# A minibinder on the strands of the PP2A B subunit

The binder covers a group of strands and their adjoining loops on the 55 kDa regulatory subunit B of serine/threonine-protein phosphatase 2A. This surface combines exposed hydrophobic side chains with a rim rich in lysine. The 64-residue binder pairs a short strand with the target's backbone and rests three helices alongside it. All structures and binding effects here are computed, not measured.

Target sequence: MDTEGPIEPDQTFEPVDQITWKFNQVKGNIDADVHTEADVISCVEFSHDGEYLATGDKGGRVVIFQRDQSGKNTVYSAFQSHEHEFDYLKSLEIDEKINQIRWLKKKNAANFILSTNDKTIKLWKMSE

Starting binder: NKIEEVDPTAESFREILEDMDDEESILDIVDIVAELERASGSDSPEMREFVKEVKEVAKEIINS

A model of the two together, with the target as the first chain:
């Protein structure tokens, strides 16, 4: 899922006051021959301090990246957040696709993440 | 590196919300949870009840 290749800087960015935009990384595999629909990224969210980046995909997986000393985001953790389910009351299948991820504001050393599919919100604790 | 699922209950959120510095931070978390409910794409009684419980805990903490 996480594949990087060389990509030339985009010249369309212009400086705005004290902000300068620079290319960093591309996450995800764009090669259709090795990429399945379940690997399609469906949501992304940076943590409040920018130290972490969370991605969710159509296969129900979450990948968390951490910014390293060079400013690159490297895989910190990856896990199956939601799984395919059957809702017996509605006689319907529940898709595992991650619809959204949100970080909770960090107060102490632990970080919390919320992830959701069509049916449930899950809460995850990151411990160091 | 450890990631673990936490049971998404009023009590687990009470611990998180009680650790916040101010009312604005508490309300921000409530807004996030409500936003996730709207983004679910389906009608979920489980999700509605969860959001309701989080809102109730937030009100208790703010009024305490």
């Amino acid at each position: 899922m996480d594949t990087e290749g060389p990509i030339e800087p985009d010249q369309t960015f212009e400086p705005v006051d004290q902000i300068t935009w620079k290319f960093n990384q591309v996450k995800g595999n764009i090669d259709a021959d090795v990429h399945t629909e379940a690997d399609v990224i469906s949501c992304v969210e940076f943590s409040h301090d920018g130290e972490y980046l969370a991605t969710g995909d159509k296969g129900g997986r979450v990948v968390i990246f951490q910014r390293d000393q060079s400013g690159k985001n490297t895989v910190y953790s990856a896990f199956q957040s939601h799984e395919h389910e059957f809702d017996y009351l509605k006689s319907l299948e529940i898709d595992e696709k991650i619809n959204q991820i949100r970080w909770l504001k960090k107060k102490n050393a632990a970080n919390f993440i919320l992830s959701t599919n069509d049916k449930t919100i899950k809460l995850w604790k990151m411990s160091e | 590196n450890k990631i673990e699922e936490v049971d998404p209950t009023a009590e687990s959120f009470r611990e998180i919300l009680e650790d916040m510095d101010d009312e604005e931070s508490i309300l921000d978390i409530v807004d996030i949870v409500a936003e996730l409910e709207r983004a679910s794409g389906s009608d979920s009684p489980e999700m509605r009840e969860f959001v309701k419980e989080v809102k109730e805990v937030a009100k208790e903490i703010i009024n305490s």

Each step modifies the parent, meaning the best design so far. Changes are always in the binder, and every residue mentioned with a number above 64 belongs to the target.

## Helix 2 and the N-terminal segment

Step 1. Our model estimates that V33R, L36F and A39G together greatly diminish binding. In the parent, L36 on helix 2 sits among target Q100, R102, L114, T116 and I121, while V33 grazes the same patch and A39 meets Q100. The variant cannot be placed reliably. Added charge, extra bulk or a helix-loosening glycine could each be responsible.

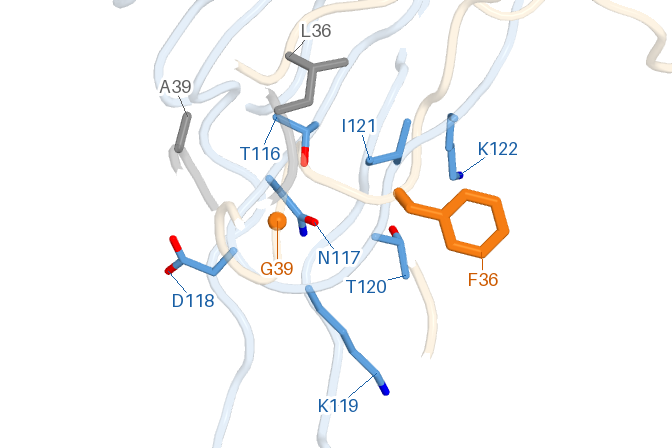
L36F and A39G laid onto the parent's pose near target T116 to K122, with old side chains gray, new ones orange and target residues blue. Throughout, dashed lines are the polar contacts of just the one model drawn; the text counts only contacts that most of the models share.

Step 2. The predicted effect of K2R on binding is about neutral. This loop residue hydrogen-bonds to target S127 backbone to backbone, which either residue can do. The starting design remains the parent.

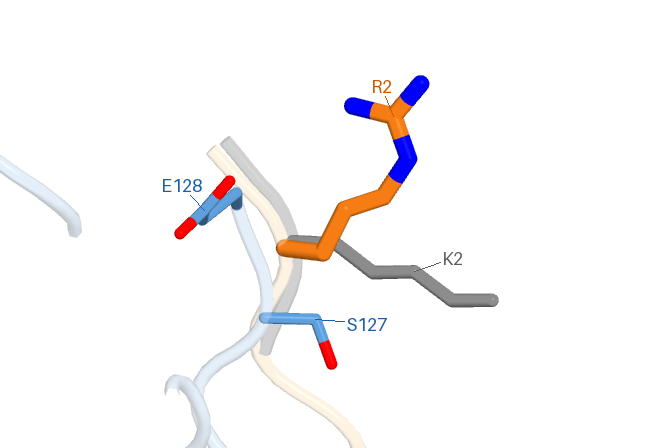
K2R beside target S127 and E128.

Step 3. A39V versus the parent: predicted worse. Alanine on helix 2 fits against target Q100, whereas valine only brushes it, and binder E35 loses its hydrogen bond to Q100. A branched side chain may sit poorly at this close approach.

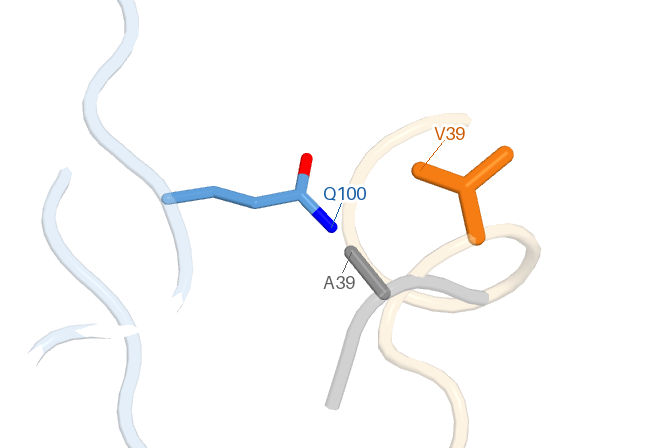
A39V beside target Q100.

Step 4. Our model estimates that E5M, S25N and I32P sharply weaken binding. In the parent, E5 lies against target K122 and W124, S25 hydrogen-bonds to K105, and I32 covers R102 and L104. No dependable pose emerges for the variant. Proline within helix 2 is the likeliest cause, since it interrupts helical hydrogen bonding, but it is not tested alone.

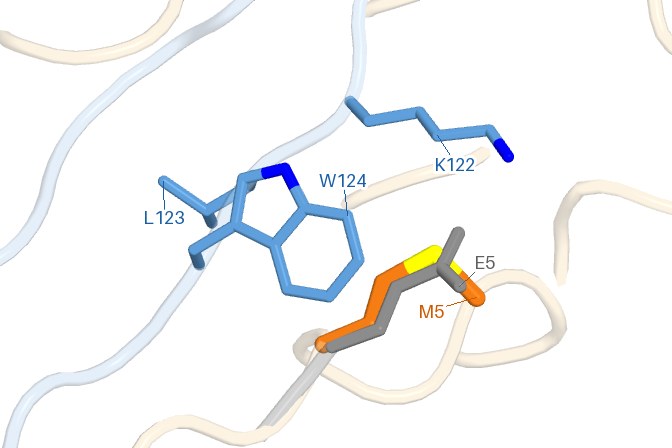
E5M near target K122, L123 and W124.

Step 5. The computed effect of K2R, M20I and D21E is strongly detrimental. In the loop after helix 1, I20 loses methionine's contact with target K107, and E21 still touches that lysine but forms no salt bridge. Since K2R alone is neutral, suspicion falls on these two neighbors.

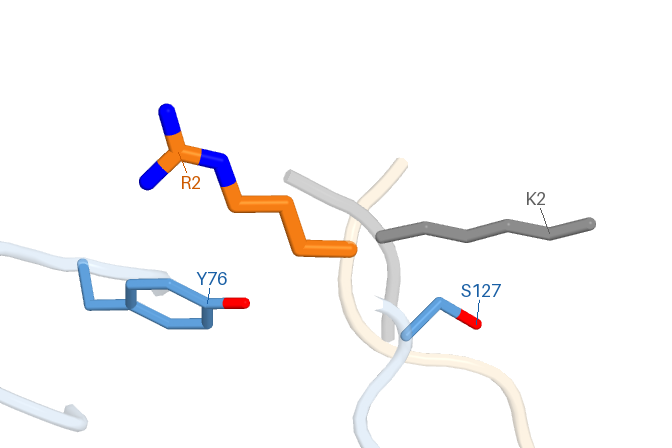
K2R with target Y76 and S127.

Step 6. E5M, L36K and S40R versus the parent: predicted worse. M5 keeps its strand contacts, but the pose shifts. K36 leaves target Q100, R102 and L114 and bonds to the N117 backbone, while R40 trades N99 and D118 for K90 and K119. Lysine's charge may be ill suited to the partly hydrophobic site that leucine fills.

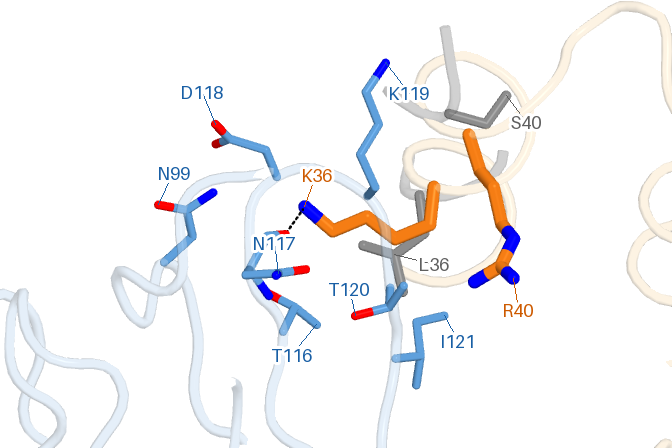
L36K and S40R near target N99 and T116 to I121, with the parent laid onto the new pose.

Step 7. Our model estimates that K2R, I3V and L36M boost binding. R2 gains packing and a hydrogen bond with target Y76, and V3 keeps F79 and W124 while releasing M126. M36 gives up target I121 but adds S115 and a backbone hydrogen bond to Q100. Flexible, nonpolar methionine may follow this surface better, though its share of the gain is not isolated. All three changes carry forward.

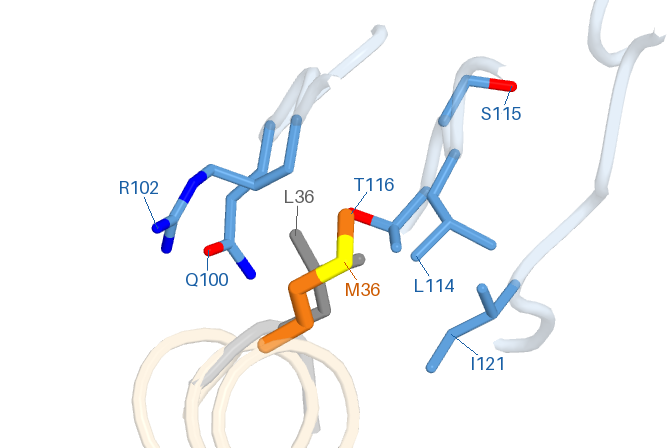
L36M among target Q100, R102, L114, S115, T116 and I121.

## The central patch and its flanks

Step 8. The predicted effect of I16V, M20L and M36A is severely detrimental. V16 on helix 1 exchanges target L123 for L104, and L20 retains K107. A36 reaches only target I121, losing all of methionine's partners. An underfilled patch is a plausible explanation.

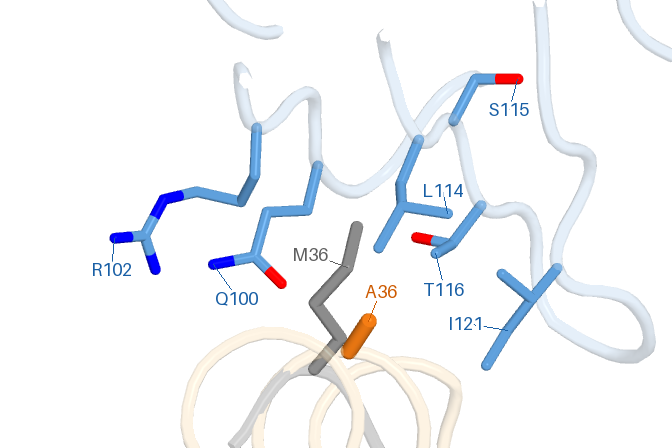
M36A with target Q100, R102, L114 to T116 and I121.

Step 9. V3T, D21N and M36Q versus the parent: predicted far worse. T3 keeps its aromatic neighbors and adds a hydrogen bond to target S77. Uncharged N21 loses the salt bridge to target K107, and polar Q36 contacts only I121. Either loss could contribute.

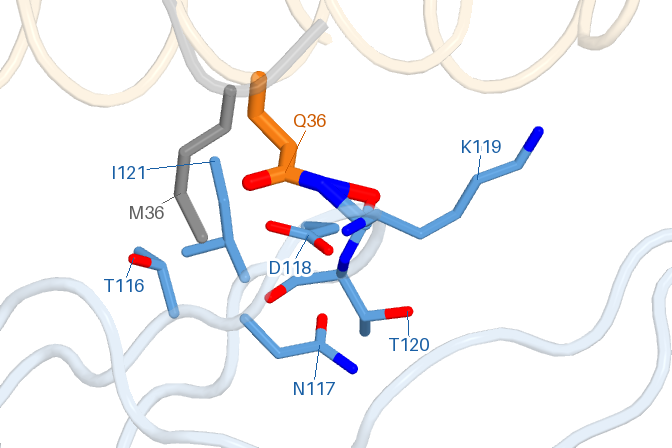
M36Q near target T116 to I121, with the parent laid onto the new pose.

Step 10. Our model estimates that R2W diminishes binding. Tryptophan keeps the backbone pairing with target S127 and leans on that residue, but loses arginine's packing and hydrogen bond with Y76. A long, flexible, basic side chain seems to suit this position better than a rigid ring.

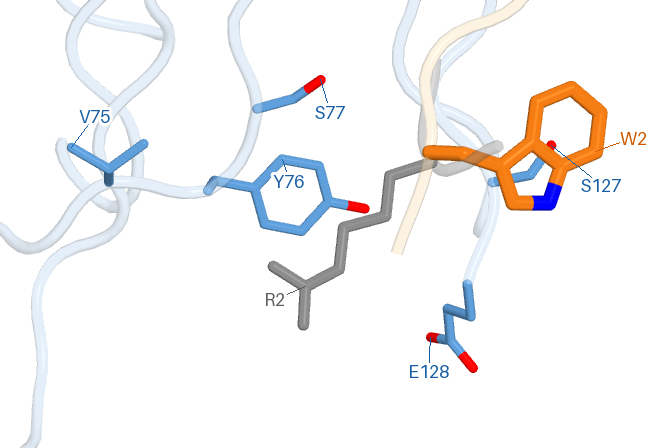
R2W near target V75 to S77, S127 and E128.

Step 11. The computed effect of E5A, E46Q and F50A is highly unfavorable. A5 leaves target K122 and W124 for Y76 and S127, the partners of R2 in the parent, suggesting that the strand slips out of register. On helix 3, Q46 and A50 still meet target K119 and I121 respectively, although removing the phenyl ring may also loosen the binder's core.

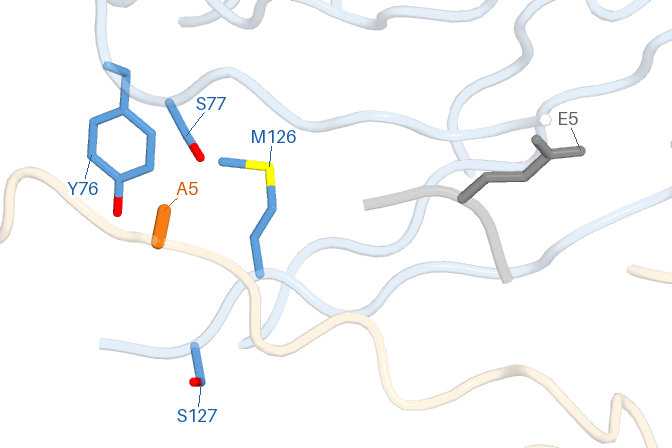
E5A near target Y76, S77, M126 and S127, with the parent laid onto the new pose.

Step 12. I29Y, M36L and D43W versus the parent: predicted much worse. Y29 still rests on target L104, L36 recovers its starting contacts, and loop position 43 has no lasting partner before or after. Elsewhere, contacts with target K107, D118 and K125 disappear. Leucine is tolerated in the starting design, so the new aromatics may be at fault, but the contacts do not settle it.

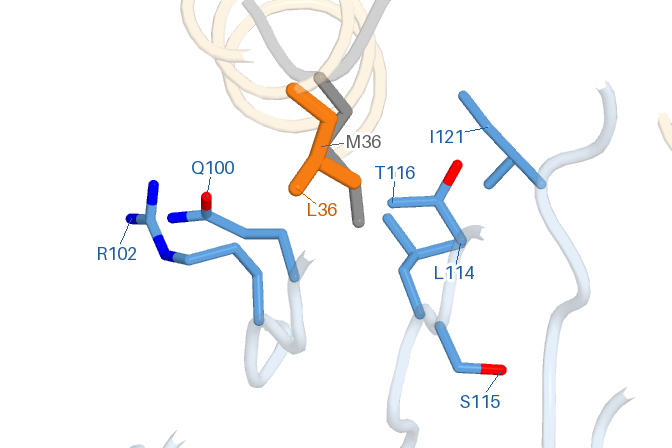
M36L among target Q100, R102, L114 to T116 and I121.

## Helices 1 and 2 at the rim

Step 13. Our model estimates that E37A strengthens binding. The glutamate on helix 2 has no stable target partner, and alanine only grazes target I121. The benefit appears indirect: binder I16 gains target L104, E35 bonds to Q100, and M36 reaches I101, though a few other contacts lapse. Removing a charge beside the hydrophobic patch may let the helix settle. E37A joins the parent.

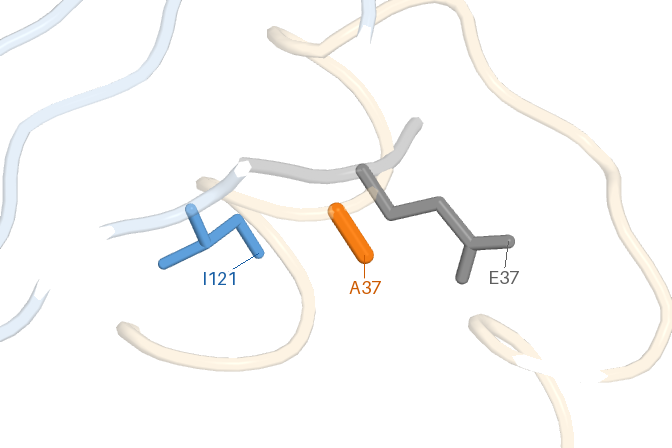
E37A beside target I121.

Step 14. The predicted effect of E4K, D19E and M36I is roughly neutral. K4 preserves the backbone bond to target K125, while E19 loses aspartate's hydrogen bonds to N108 and A109. I36 keeps all of methionine's target partners except S115, consistent with room for another aliphatic side chain. The parent is unchanged.

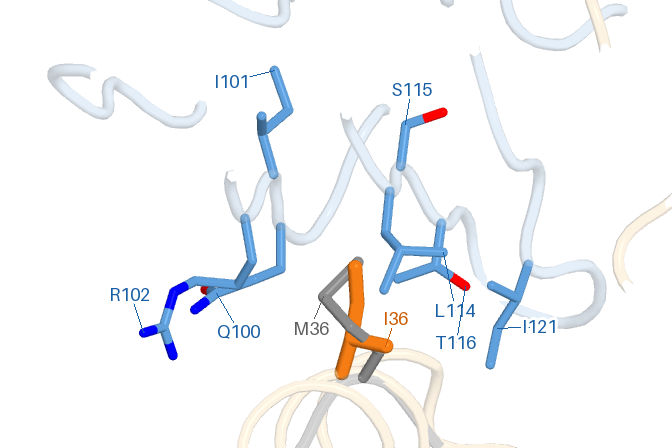
M36I among target Q100 to R102, L114 to T116 and I121.

Step 15. D7R, L17M and D19E versus the parent: predicted better. Loop position 7 still only skims target L123, and position 17 on helix 1 still has no regular target partner. E19 hydrogen-bonds to target N108 in place of aspartate's broader hold on N108 and A109. These contacts do not explain the gain. All three changes are kept.

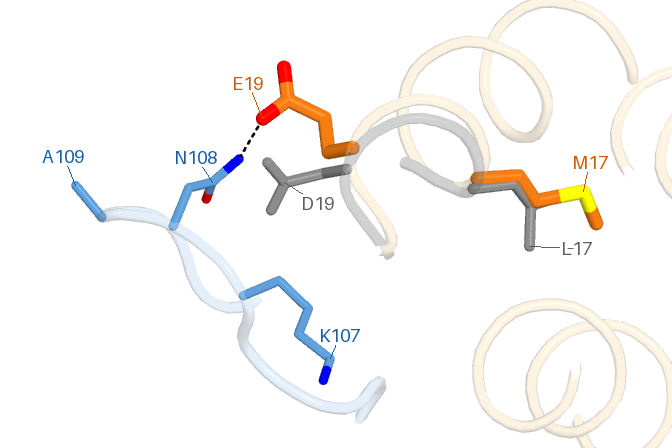
D19E and L17M with target K107, N108 and A109.

Step 16. Our model estimates that D22Y, E35T and S40F greatly reduce binding. In the parent, D22 lies at the fringe of target K107, E35 bonds to Q100 and forms a salt bridge with R102, and S40 sits against T116. The variant has no trustworthy pose. Threonine cannot supply the salt bridge, and phenylalanine may crowd the end of helix 2.

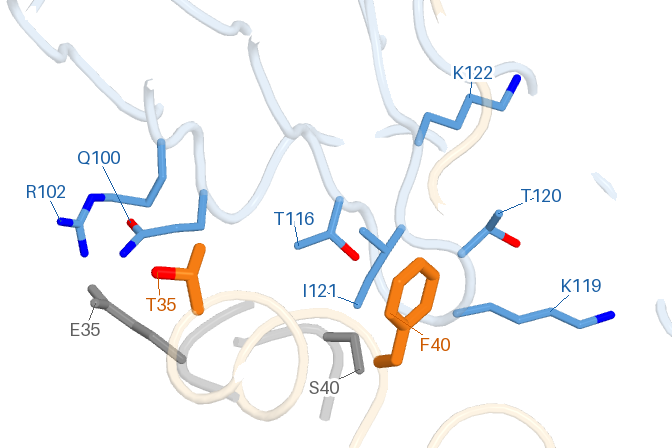
S40F and E35T laid onto the parent's pose near target Q100, R102, T116 and K119 to K122.

## The whole interface

The best design comes from step 15 and carries K2R, I3V, D7R, L17M, D19E, L36M and E37A. It is predicted to bind far better than the start, with a confidently modelled interface.

Final binder: NRVEEVRPTAESFREIMEEMDDEESILDIVDIVAEMARASGSDSPEMREFVKEVKEVAKEIINS

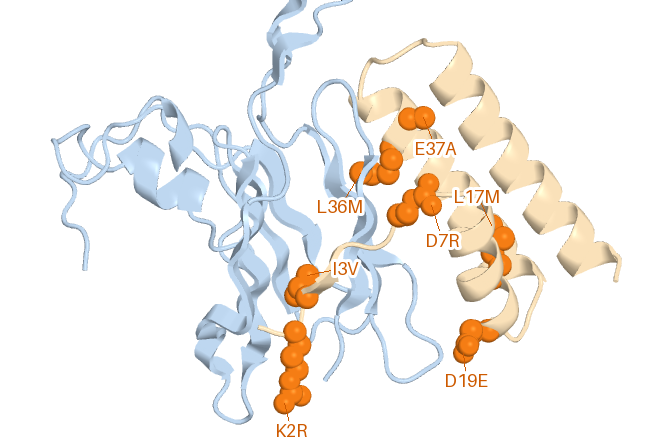
The final complex, with the target pale blue, the binder pale orange and side chains that differ from the start as orange spheres.

The predictions favor a binder whose residues 2, 4 and 6 pair with the backbone of target S127, K125 and L123. Along this segment they favor arginine or lysine at 2, a branched nonpolar residue at 3 against target F79 and W124, and a long side chain at 5, where glutamate meets K122.

On helix 2, the favored designs fill the patch around target L114 and T116 with methionine or a similar aliphatic residue at 36. They keep E35 for target Q100 and R102, and small side chains at 37, 39 and 40. Binder F13, I16, I32 and M47 cover the surrounding hydrophobic surface, while E19 and M20 engage target N108 and K107.

The predictions disfavor tryptophan at 2 and valine at 39, each tested alone. On the weaker evidence of combined changes, they also disfavor a tiny, polar or charged residue at 36, proline within helix 2, bulk at 40, and replacing D21.